# Designing a minibinder against a HicB family antitoxin

The target is a type II toxin-antitoxin system HicB family antitoxin from Leptolyngbyaceae, possibly a single domain of it.

Target sequence: MTDTNYLPTSIRLAHRGYEASAVVDPTDGYLQGMVEGLEQDLLSFDGDDIAELAANFKTAVDEYLEDCAERGVEAEKPKISAPA

Starting binder: SSPAEERRARALRILERVIRRVLRRHGVEIPENLRLIVRAFYLALEAFERRGFSAALKEVADRVAQRKVRERMQELVEFADEFVDEFFEEWRRQ

Modelled complex:
């Protein structure tokens, strides 16, 4: 029925007002996540375990905000933090 | 795992293999962030039917917030037709 619009997950991440969930590749356990609630910007991250994934998430958010500030562009704010 | 998750995982594996092969054939260095680029290319495949893969890839690349990933994707747009042709060739075989 759905082809990617909803993915259940046991992993929730939050940093500086941004939230994300992650999915696991069943063949090798690779973790990948995407920041939720953004319509224009794509902000994704990955890792081989939960600790690496969380660190990469924080780094992705930090670098995104720094890059926006350096260019004088307002970072996109997430619209929804409470999924169904 | 669901059938949709398995199809996605298979698509991502094929896409990565195809991109590596095409880039090596052209003597282009494989990006360190290839796995994130593959994910973004997969989003472009979802848009393929509406406006062609090269345009879809450019549109997705322009939305990537991480500058290093975005710039690398923009460099790879010129190989878009080879990526999509070889992806579907492998997809149909498996």
């Amino acid at each position: 029925m759905t082809d990617t619009n909803y993915l259940p997950t046991s992993i929730r991440l939050a940093h500086r007002g941004y939230e994300a969930s992650a999915v696991v590749d069943p063949t090798d356990g690779y973790l990948q996540g995407m920041v939720e609630g953004l319509e224009q910007d794509l902000l994704s991250f990955d890792g081989d375990d939960i600790a690496e994934l969380a660190a990469n998430f924080k780094t992705a958010v930090d670098e995104y905000l720094e890059d926006c500030a350096e260019r004088g562009v307002e970072a996109e704010k997430p619209k929804i933090s409470a999924p169904a | 795992s669901s059938p949709a998750e398995e199809r996605r995982a298979r698509a991502l594996r094929i896409l990565e293999r195809v991109i590596r092969r095409v880039l090596r054939r052209h003597g282009v260095e494989i990006p360190e962030n290839l796995r994130l680029i593959v994910r973004a290319f997969y989003l472009a495949l979802e848009a393929f039917e509406r406006r062609g893969f090269s345009a879809a890839l450019k549109e997705v690349a322009d939305r990537v917030a991480q500058r290093k990933v975005r710039e690398r994707m923009q460099e790879l747009v010129e190989f878009a037709d080879e990526f999509v042709d070889e992806f579907f060739e492998e997809w149909r075989r498996q």

All structures and binding outcomes here are predicted from computer models, not measured.

## Step 1

What happens when the starting binder receives p.Arg13Glu in helix 1 and p.Ala65Ser in the loop before helix 4?

Result: Predicted binding is reduced, and the binder cannot be placed reliably. Its Arg13 originally grazes target Thr27, while its Ala65 rests against target Leu43 and Tyr64 and shares a backbone hydrogen bond with Leu42. Either mutation could be responsible.

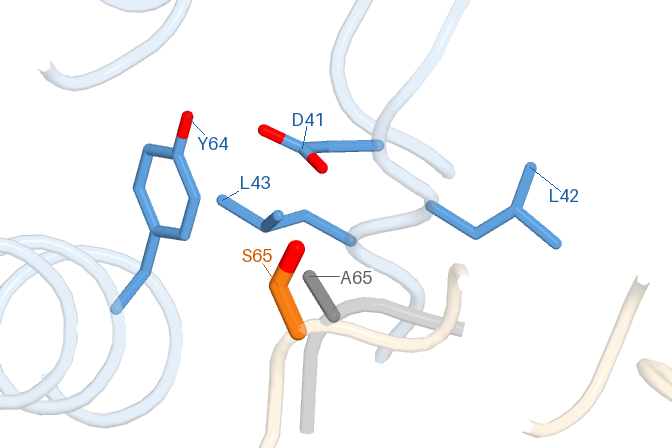
Binder p.Ala65Ser (old side chain gray, new orange) near target Leu42, Leu43 and Tyr64 (blue). Throughout, dashed lines are the polar contacts of just the one model drawn; the text goes by what most predictions agree on, which may be fewer bonds.

## Step 2

How does the starting binder fare with p.Arg35Leu in helix 2?

Result: Predicted binding is essentially unchanged. Leucine gives up salt bridges to target Asp28 and Asp48, but stays against Tyr30 and hydrogen-bonds to Gln32 through its backbone. The charge appears dispensable.

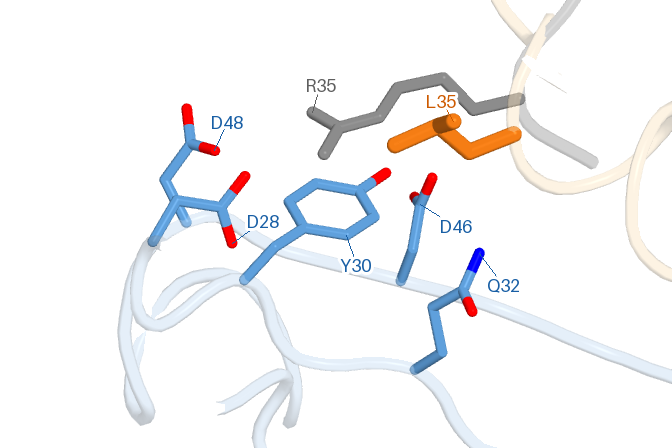
Binder p.Arg35Leu with target Asp28, Tyr30, Gln32 and Asp48.

## Step 3

What does the loop mutation p.Ala65Ile do?

Result: It reduces predicted binding and leaves the pose uncertain. Isoleucine is nonpolar like alanine, but its branched bulk may not fit beside target Leu43 and Tyr64. The starting binder remains the running best.

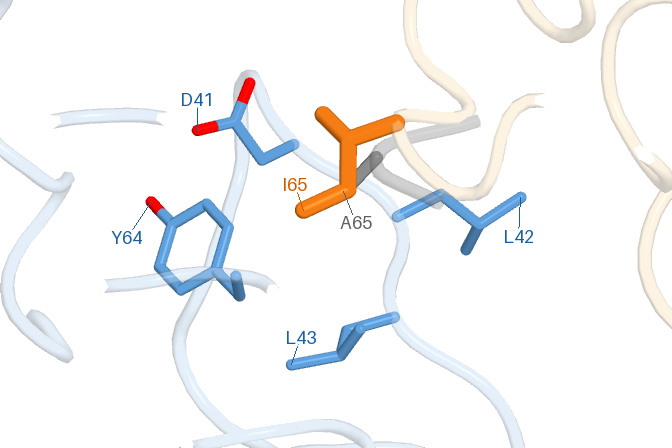
Binder p.Ala65Ile with target Leu43 and Tyr64.

## Step 4

What follows from p.Arg63Tyr in helix 3?

Result: Predicted binding is reduced, with no dependable pose. Binder Arg63 hydrogen-bonds to the backbone of target Glu39 and Gln40 and lies along Leu42. A rigid ring probably cannot reproduce arginine's reach and multiple hydrogen-bond donors.

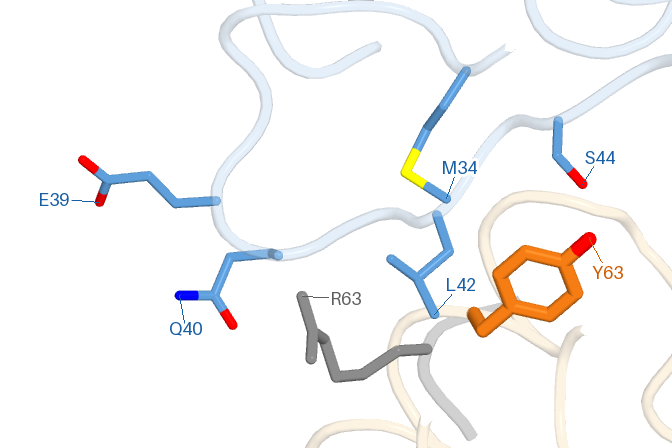
Binder p.Arg63Tyr, overlaid on the earlier pose, with target Glu39, Gln40 and Leu42.

## Step 5

What is the effect of the loop mutation p.Gln66Asn?

Result: Predicted binding is greatly improved, making this the running best. The shorter amide keeps glutamine's hydrogen bond to the backbone of target Ser44 but loses contact with Leu43. The contacts alone do not explain the gain; asparagine may make that bond with less strain.

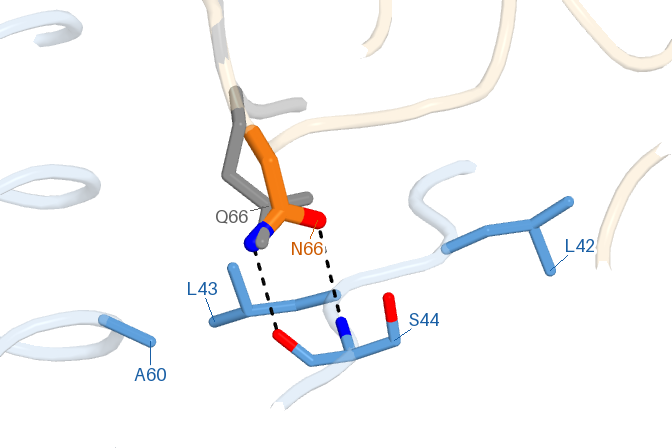
Binder p.Gln66Asn with target Leu43 and Ser44.

## Step 6

With Asn66 in place, how does the binder respond to p.Arg13Glu and p.Ala65Ser?

Result: Predicted binding is sharply reduced, and the pose is again unresolved. In the running best, Ala65 nestles among target Asp41, Leu43 and Tyr64. A hydroxyl may suit this largely nonpolar spot poorly, but the charge reversal at binder position 13 could also matter.

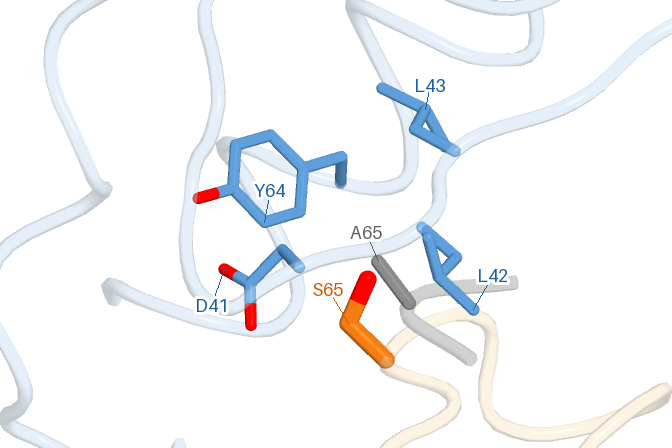
Binder p.Ala65Ser, overlaid on the earlier pose, with target Asp41, Leu43 and Tyr64.

## Step 7

What does p.Ala40Leu in helix 2 do?

Result: It improves predicted binding and joins the running best. Alanine makes no lasting contact, whereas leucine just reaches target Met34 and Ser44, perhaps filling a gap. Binder Leu36 gains contact with target Gln32, binder Arg39 meets target Tyr30, and binder Arg35 trades target Asp28 for Asp48.

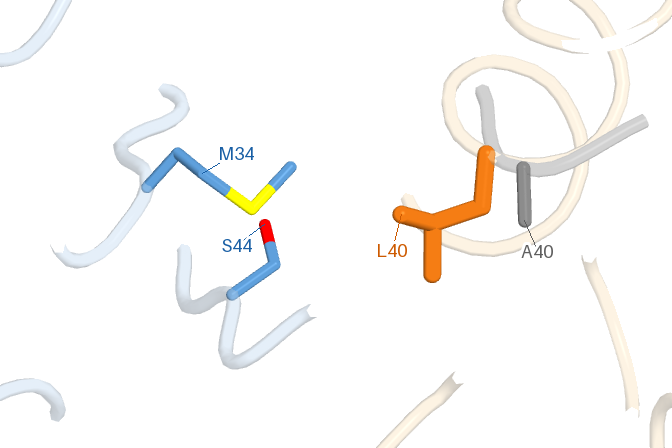
Binder p.Ala40Leu with target Met34 and Ser44.

## Step 8

How do p.Arg8Leu in helix 1 and p.Leu43Asp in helix 2 fare together?

Result: Predicted binding is greatly reduced. Binder position 8 has no steady contact before or after, while Asp43 loses leucine's light touch on target Met34 and Leu42. The pose shifts, separating binder Arg39 from target Asp25 and Tyr30. A charge facing nonpolar residues is a plausible cause, though not an isolated one.

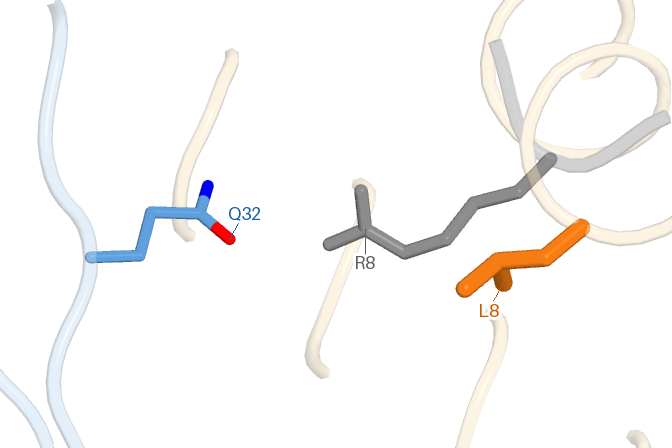
Binder p.Arg8Leu with target Gln32.

## Step 9

What happens when p.Arg35Leu accompanies p.Gln74His in helix 4?

Result: The pair reduces predicted binding. Binder position 35 keeps target Tyr30 but loses the Asp48 salt bridge, and binder Leu36 leaves target Gln32. Neither residue at binder position 74 holds a target contact, so its role is unclear.

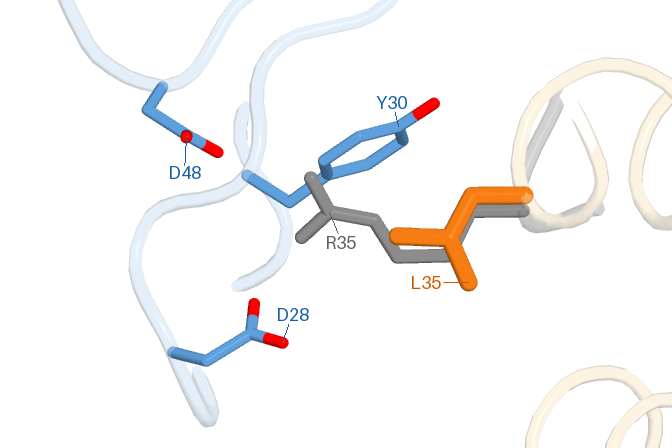
Binder p.Arg35Leu with target Tyr30 and Asp48.

## Step 10

What is the effect of p.Arg67Lys in helix 4?

Result: Predicted binding is about unchanged, and the running best keeps arginine. Lysine stays against target Asp67 without the salt bridge to Glu70, suggesting that a flexible positive side chain suffices beside this acidic helix.

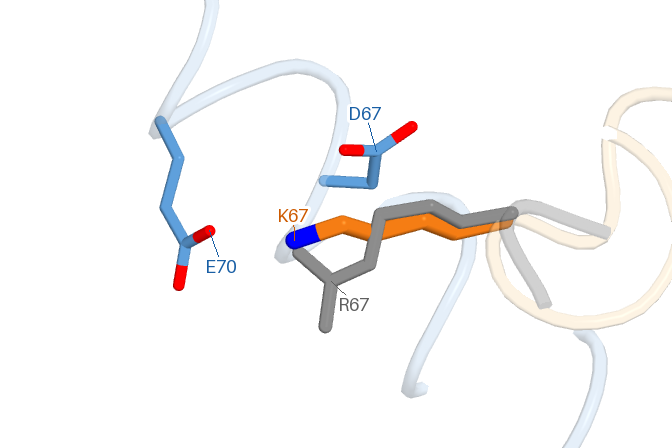
Binder p.Arg67Lys with target Asp67 and Glu70.

## Step 11

What follows from p.Arg39Lys in helix 2 plus the loop mutation p.Val64Arg?

Result: Predicted binding is strongly reduced, and no trustworthy pose emerges. In the running best, Arg39 forms a salt bridge with target Asp25 and lies against Tyr30 and Gln32, while Val64 brushes target Leu42. Losing arginine's flat tip or crowding the loop could each contribute.

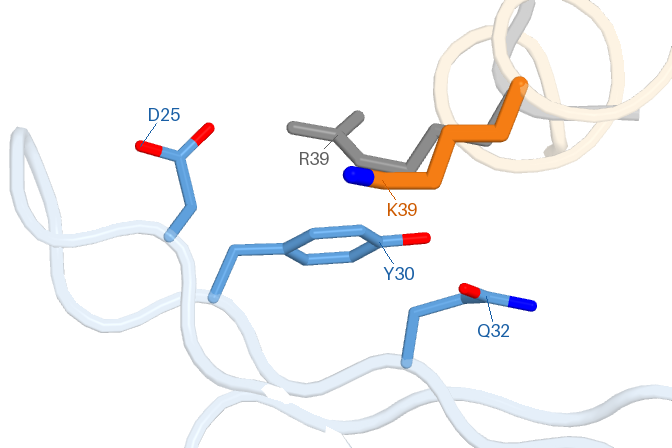
Binder p.Arg39Lys, overlaid on the earlier pose, with target Asp25, Tyr30 and Gln32.

## Step 12

How does p.Arg67Phe in helix 4 fare?

Result: Predicted binding is reduced. Phenylalanine loses both target Asp67 and Glu70, whereas lysine keeps the first. An uncharged ring seems poorly matched to this acidic surface.

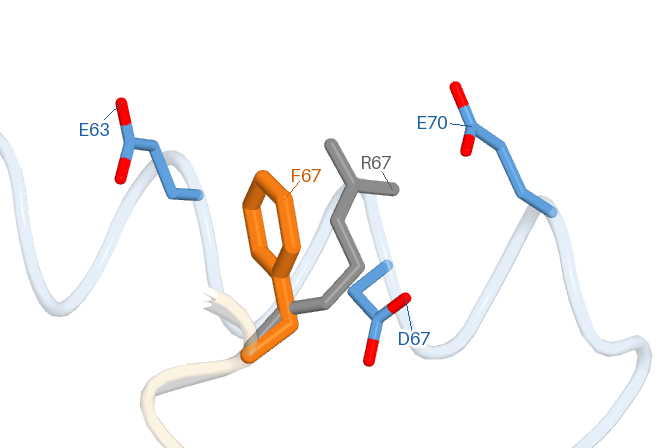
Binder p.Arg67Phe with target Glu63, Asp67 and Glu70.

## Step 13

What does p.Leu40Arg in helix 2 do?

Result: It greatly reduces predicted binding. Arginine hydrogen-bonds to target Ser44, and binder Arg35 regains target Asp28, but the light contact with target Met34 disappears. The new bonds may not repay the cost of confining a long, charged side chain here.

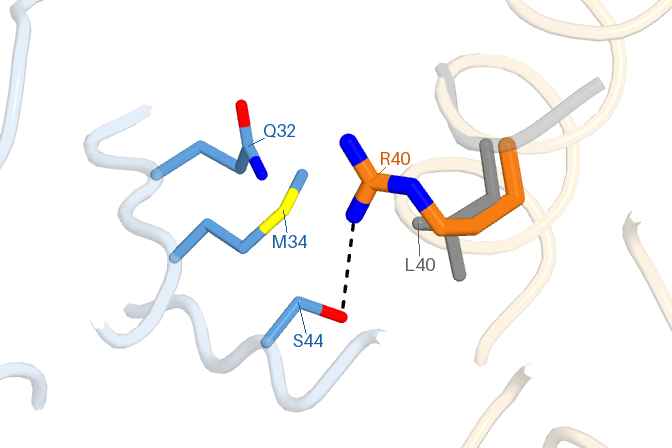
Binder p.Leu40Arg with target Met34 and Ser44.

## Step 14

What is the effect of p.Arg70Ile in helix 4?

Result: Predicted binding is markedly reduced. Isoleucine removes the like-charge pairing with target Arg71, but also the salt bridge to target Asp67. That bridge apparently outweighs the repulsion, and new contact between binder Asn66 and target Leu43 does not compensate.

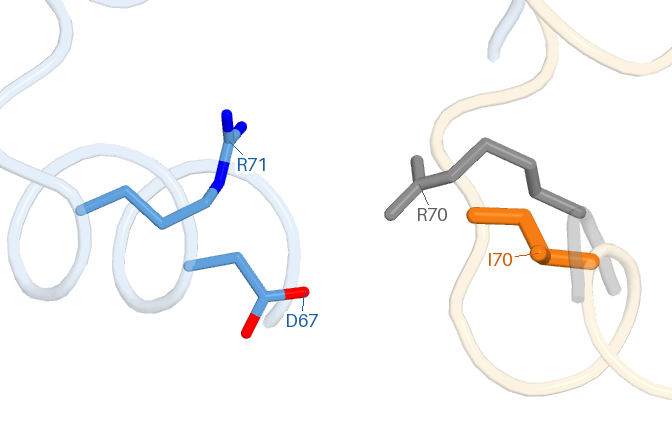
Binder p.Arg70Ile with target Asp67 and Arg71.

## Step 15

What follows from the loop mutation p.Asn66Glu?

Result: Predicted binding is heavily reduced. The hydrogen bond to the backbone of target Ser44 vanishes, possibly because glutamate's side chain, unlike those of asparagine and glutamine, cannot donate one. Binder Ala65 also loses target Asp41, and binder Arg67 and Arg70 both lose target Asp67.

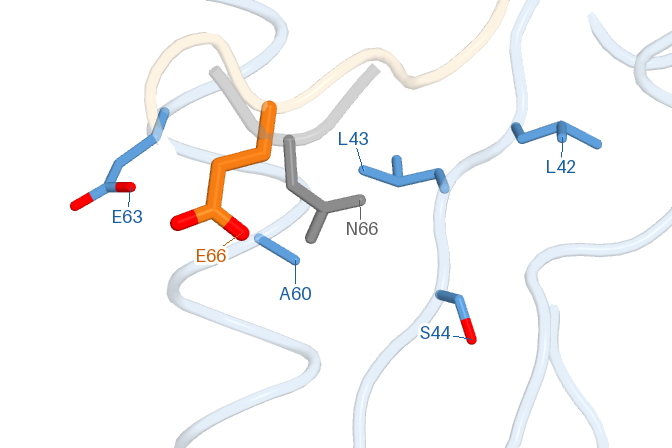
Binder p.Asn66Glu with target Leu43, Ser44 and Glu63.

## Step 16

How do p.Arg35Glu and p.Leu40Phe, both in helix 2, fare?

Result: Predicted binding is greatly reduced, and the binder adopts a different pose. Its Glu35 loses target Tyr30 and Asp48, while its Phe40 settles against target Leu42 and Ser44. Repulsion from the target's aspartates, the ring's bulk, or both may be responsible.

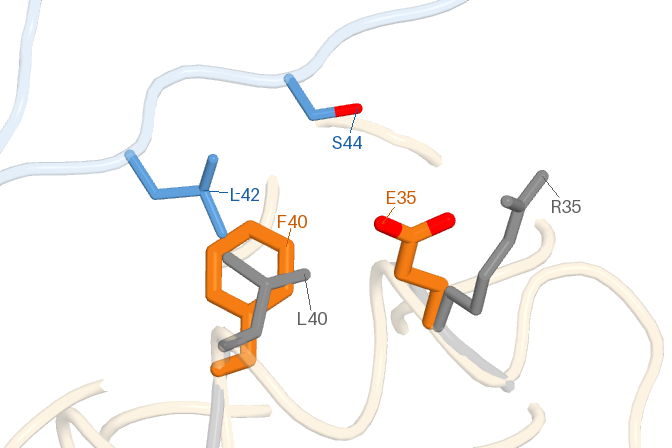
Binder p.Arg35Glu and p.Leu40Phe, with the old binder overlaid on the new pose, near target Leu42 and Ser44.

## Step 17

What do p.Val60Leu and p.Arg63Ser in helix 3 do?

Result: Together they reduce predicted binding. Binder Leu60 meets target Leu42 more fully, and binder Ser63 retains the backbone bond to it. However, serine loses the hydrogen bonds to target Glu39 and Gln40, and binder Arg67 slips off target Asp67. This fits the inference from step 4 that arginine's reach matters.

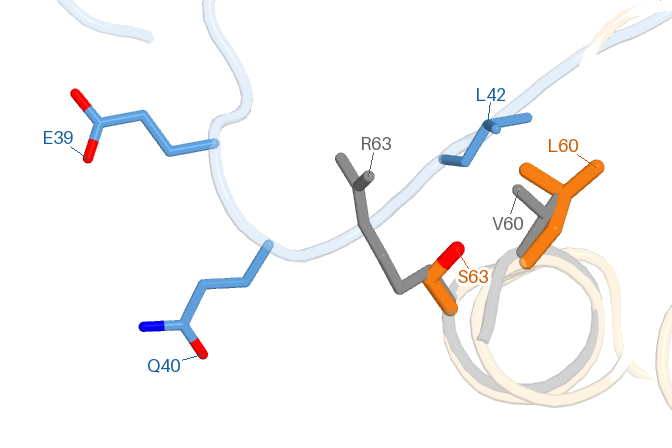
Binder p.Arg63Ser and p.Val60Leu with target Glu39, Gln40 and Leu42.

## Step 18

What happens when p.Arg35Leu accompanies p.Arg51Glu in the loop after helix 2?

Result: Predicted binding is improved, and both mutations enter the running best. Binder Leu35 keeps target Tyr30 without the Asp48 salt bridge, and binder position 51 has no steady contact either way. The contacts do not explain the gain, and neither mutation is tested alone on this background.

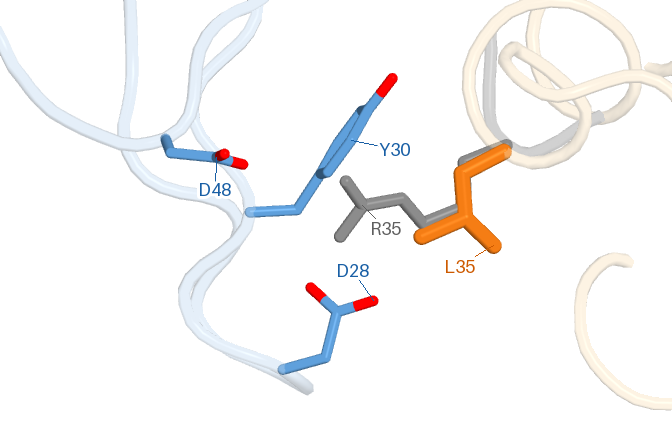
Binder p.Arg35Leu with target Tyr30 and Asp48.

## What this target wants from a binder

The best design carries p.Arg35Leu, p.Ala40Leu, p.Arg51Glu and p.Gln66Asn. Its interface is modeled confidently, and its predicted binding is greatly improved over the start.

Final binder: SSPAEERRARALRILERVIRRVLRRHGVEIPENLLLIVRLFYLALEAFEREGFSAALKEVADRVANRKVRERMQELVEFADEFVDEFFEEWRRQ

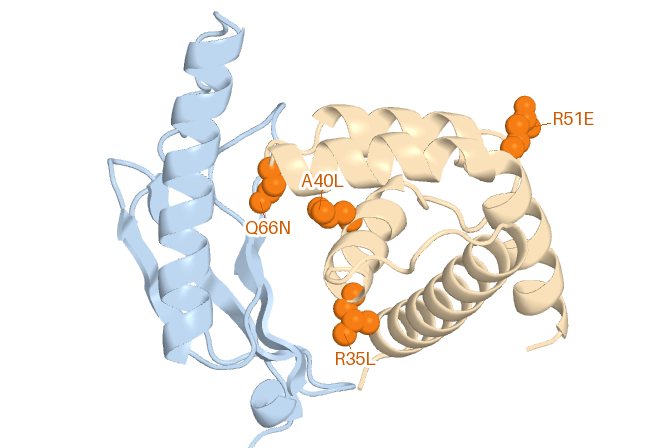
The final complex, with the target pale blue, the binder pale orange and the mutated side chains as orange spheres.

The predictions favor a binder that hydrogen-bonds to the target's backbone from Glu39 to Ser44, using a long arginine at position 63, a small alanine at 65 and a short amide, asparagine, at 66. They also favor positive side chains at binder positions 67 (arginine or lysine) and 70 (arginine), facing target Asp67 and Glu70.

Along binder helix 2, the favored pattern is leucine at 35 against target Tyr30, at 36 against Gln32, Phe45 and Asp46, at 40 near Met34 and at 43 against Leu42. Binder Arg39 forms salt bridges with target Asp25 and Asp28, and binder Arg8 also pairs with that Asp25.

In the binder, the predictions argue against a ring at 63 or 67, bulk at 65, glutamate at 66, arginine at 40 and isoleucine at 70. Acidic residues at 35 and 43 also look unfavorable, though that evidence comes only from paired mutations.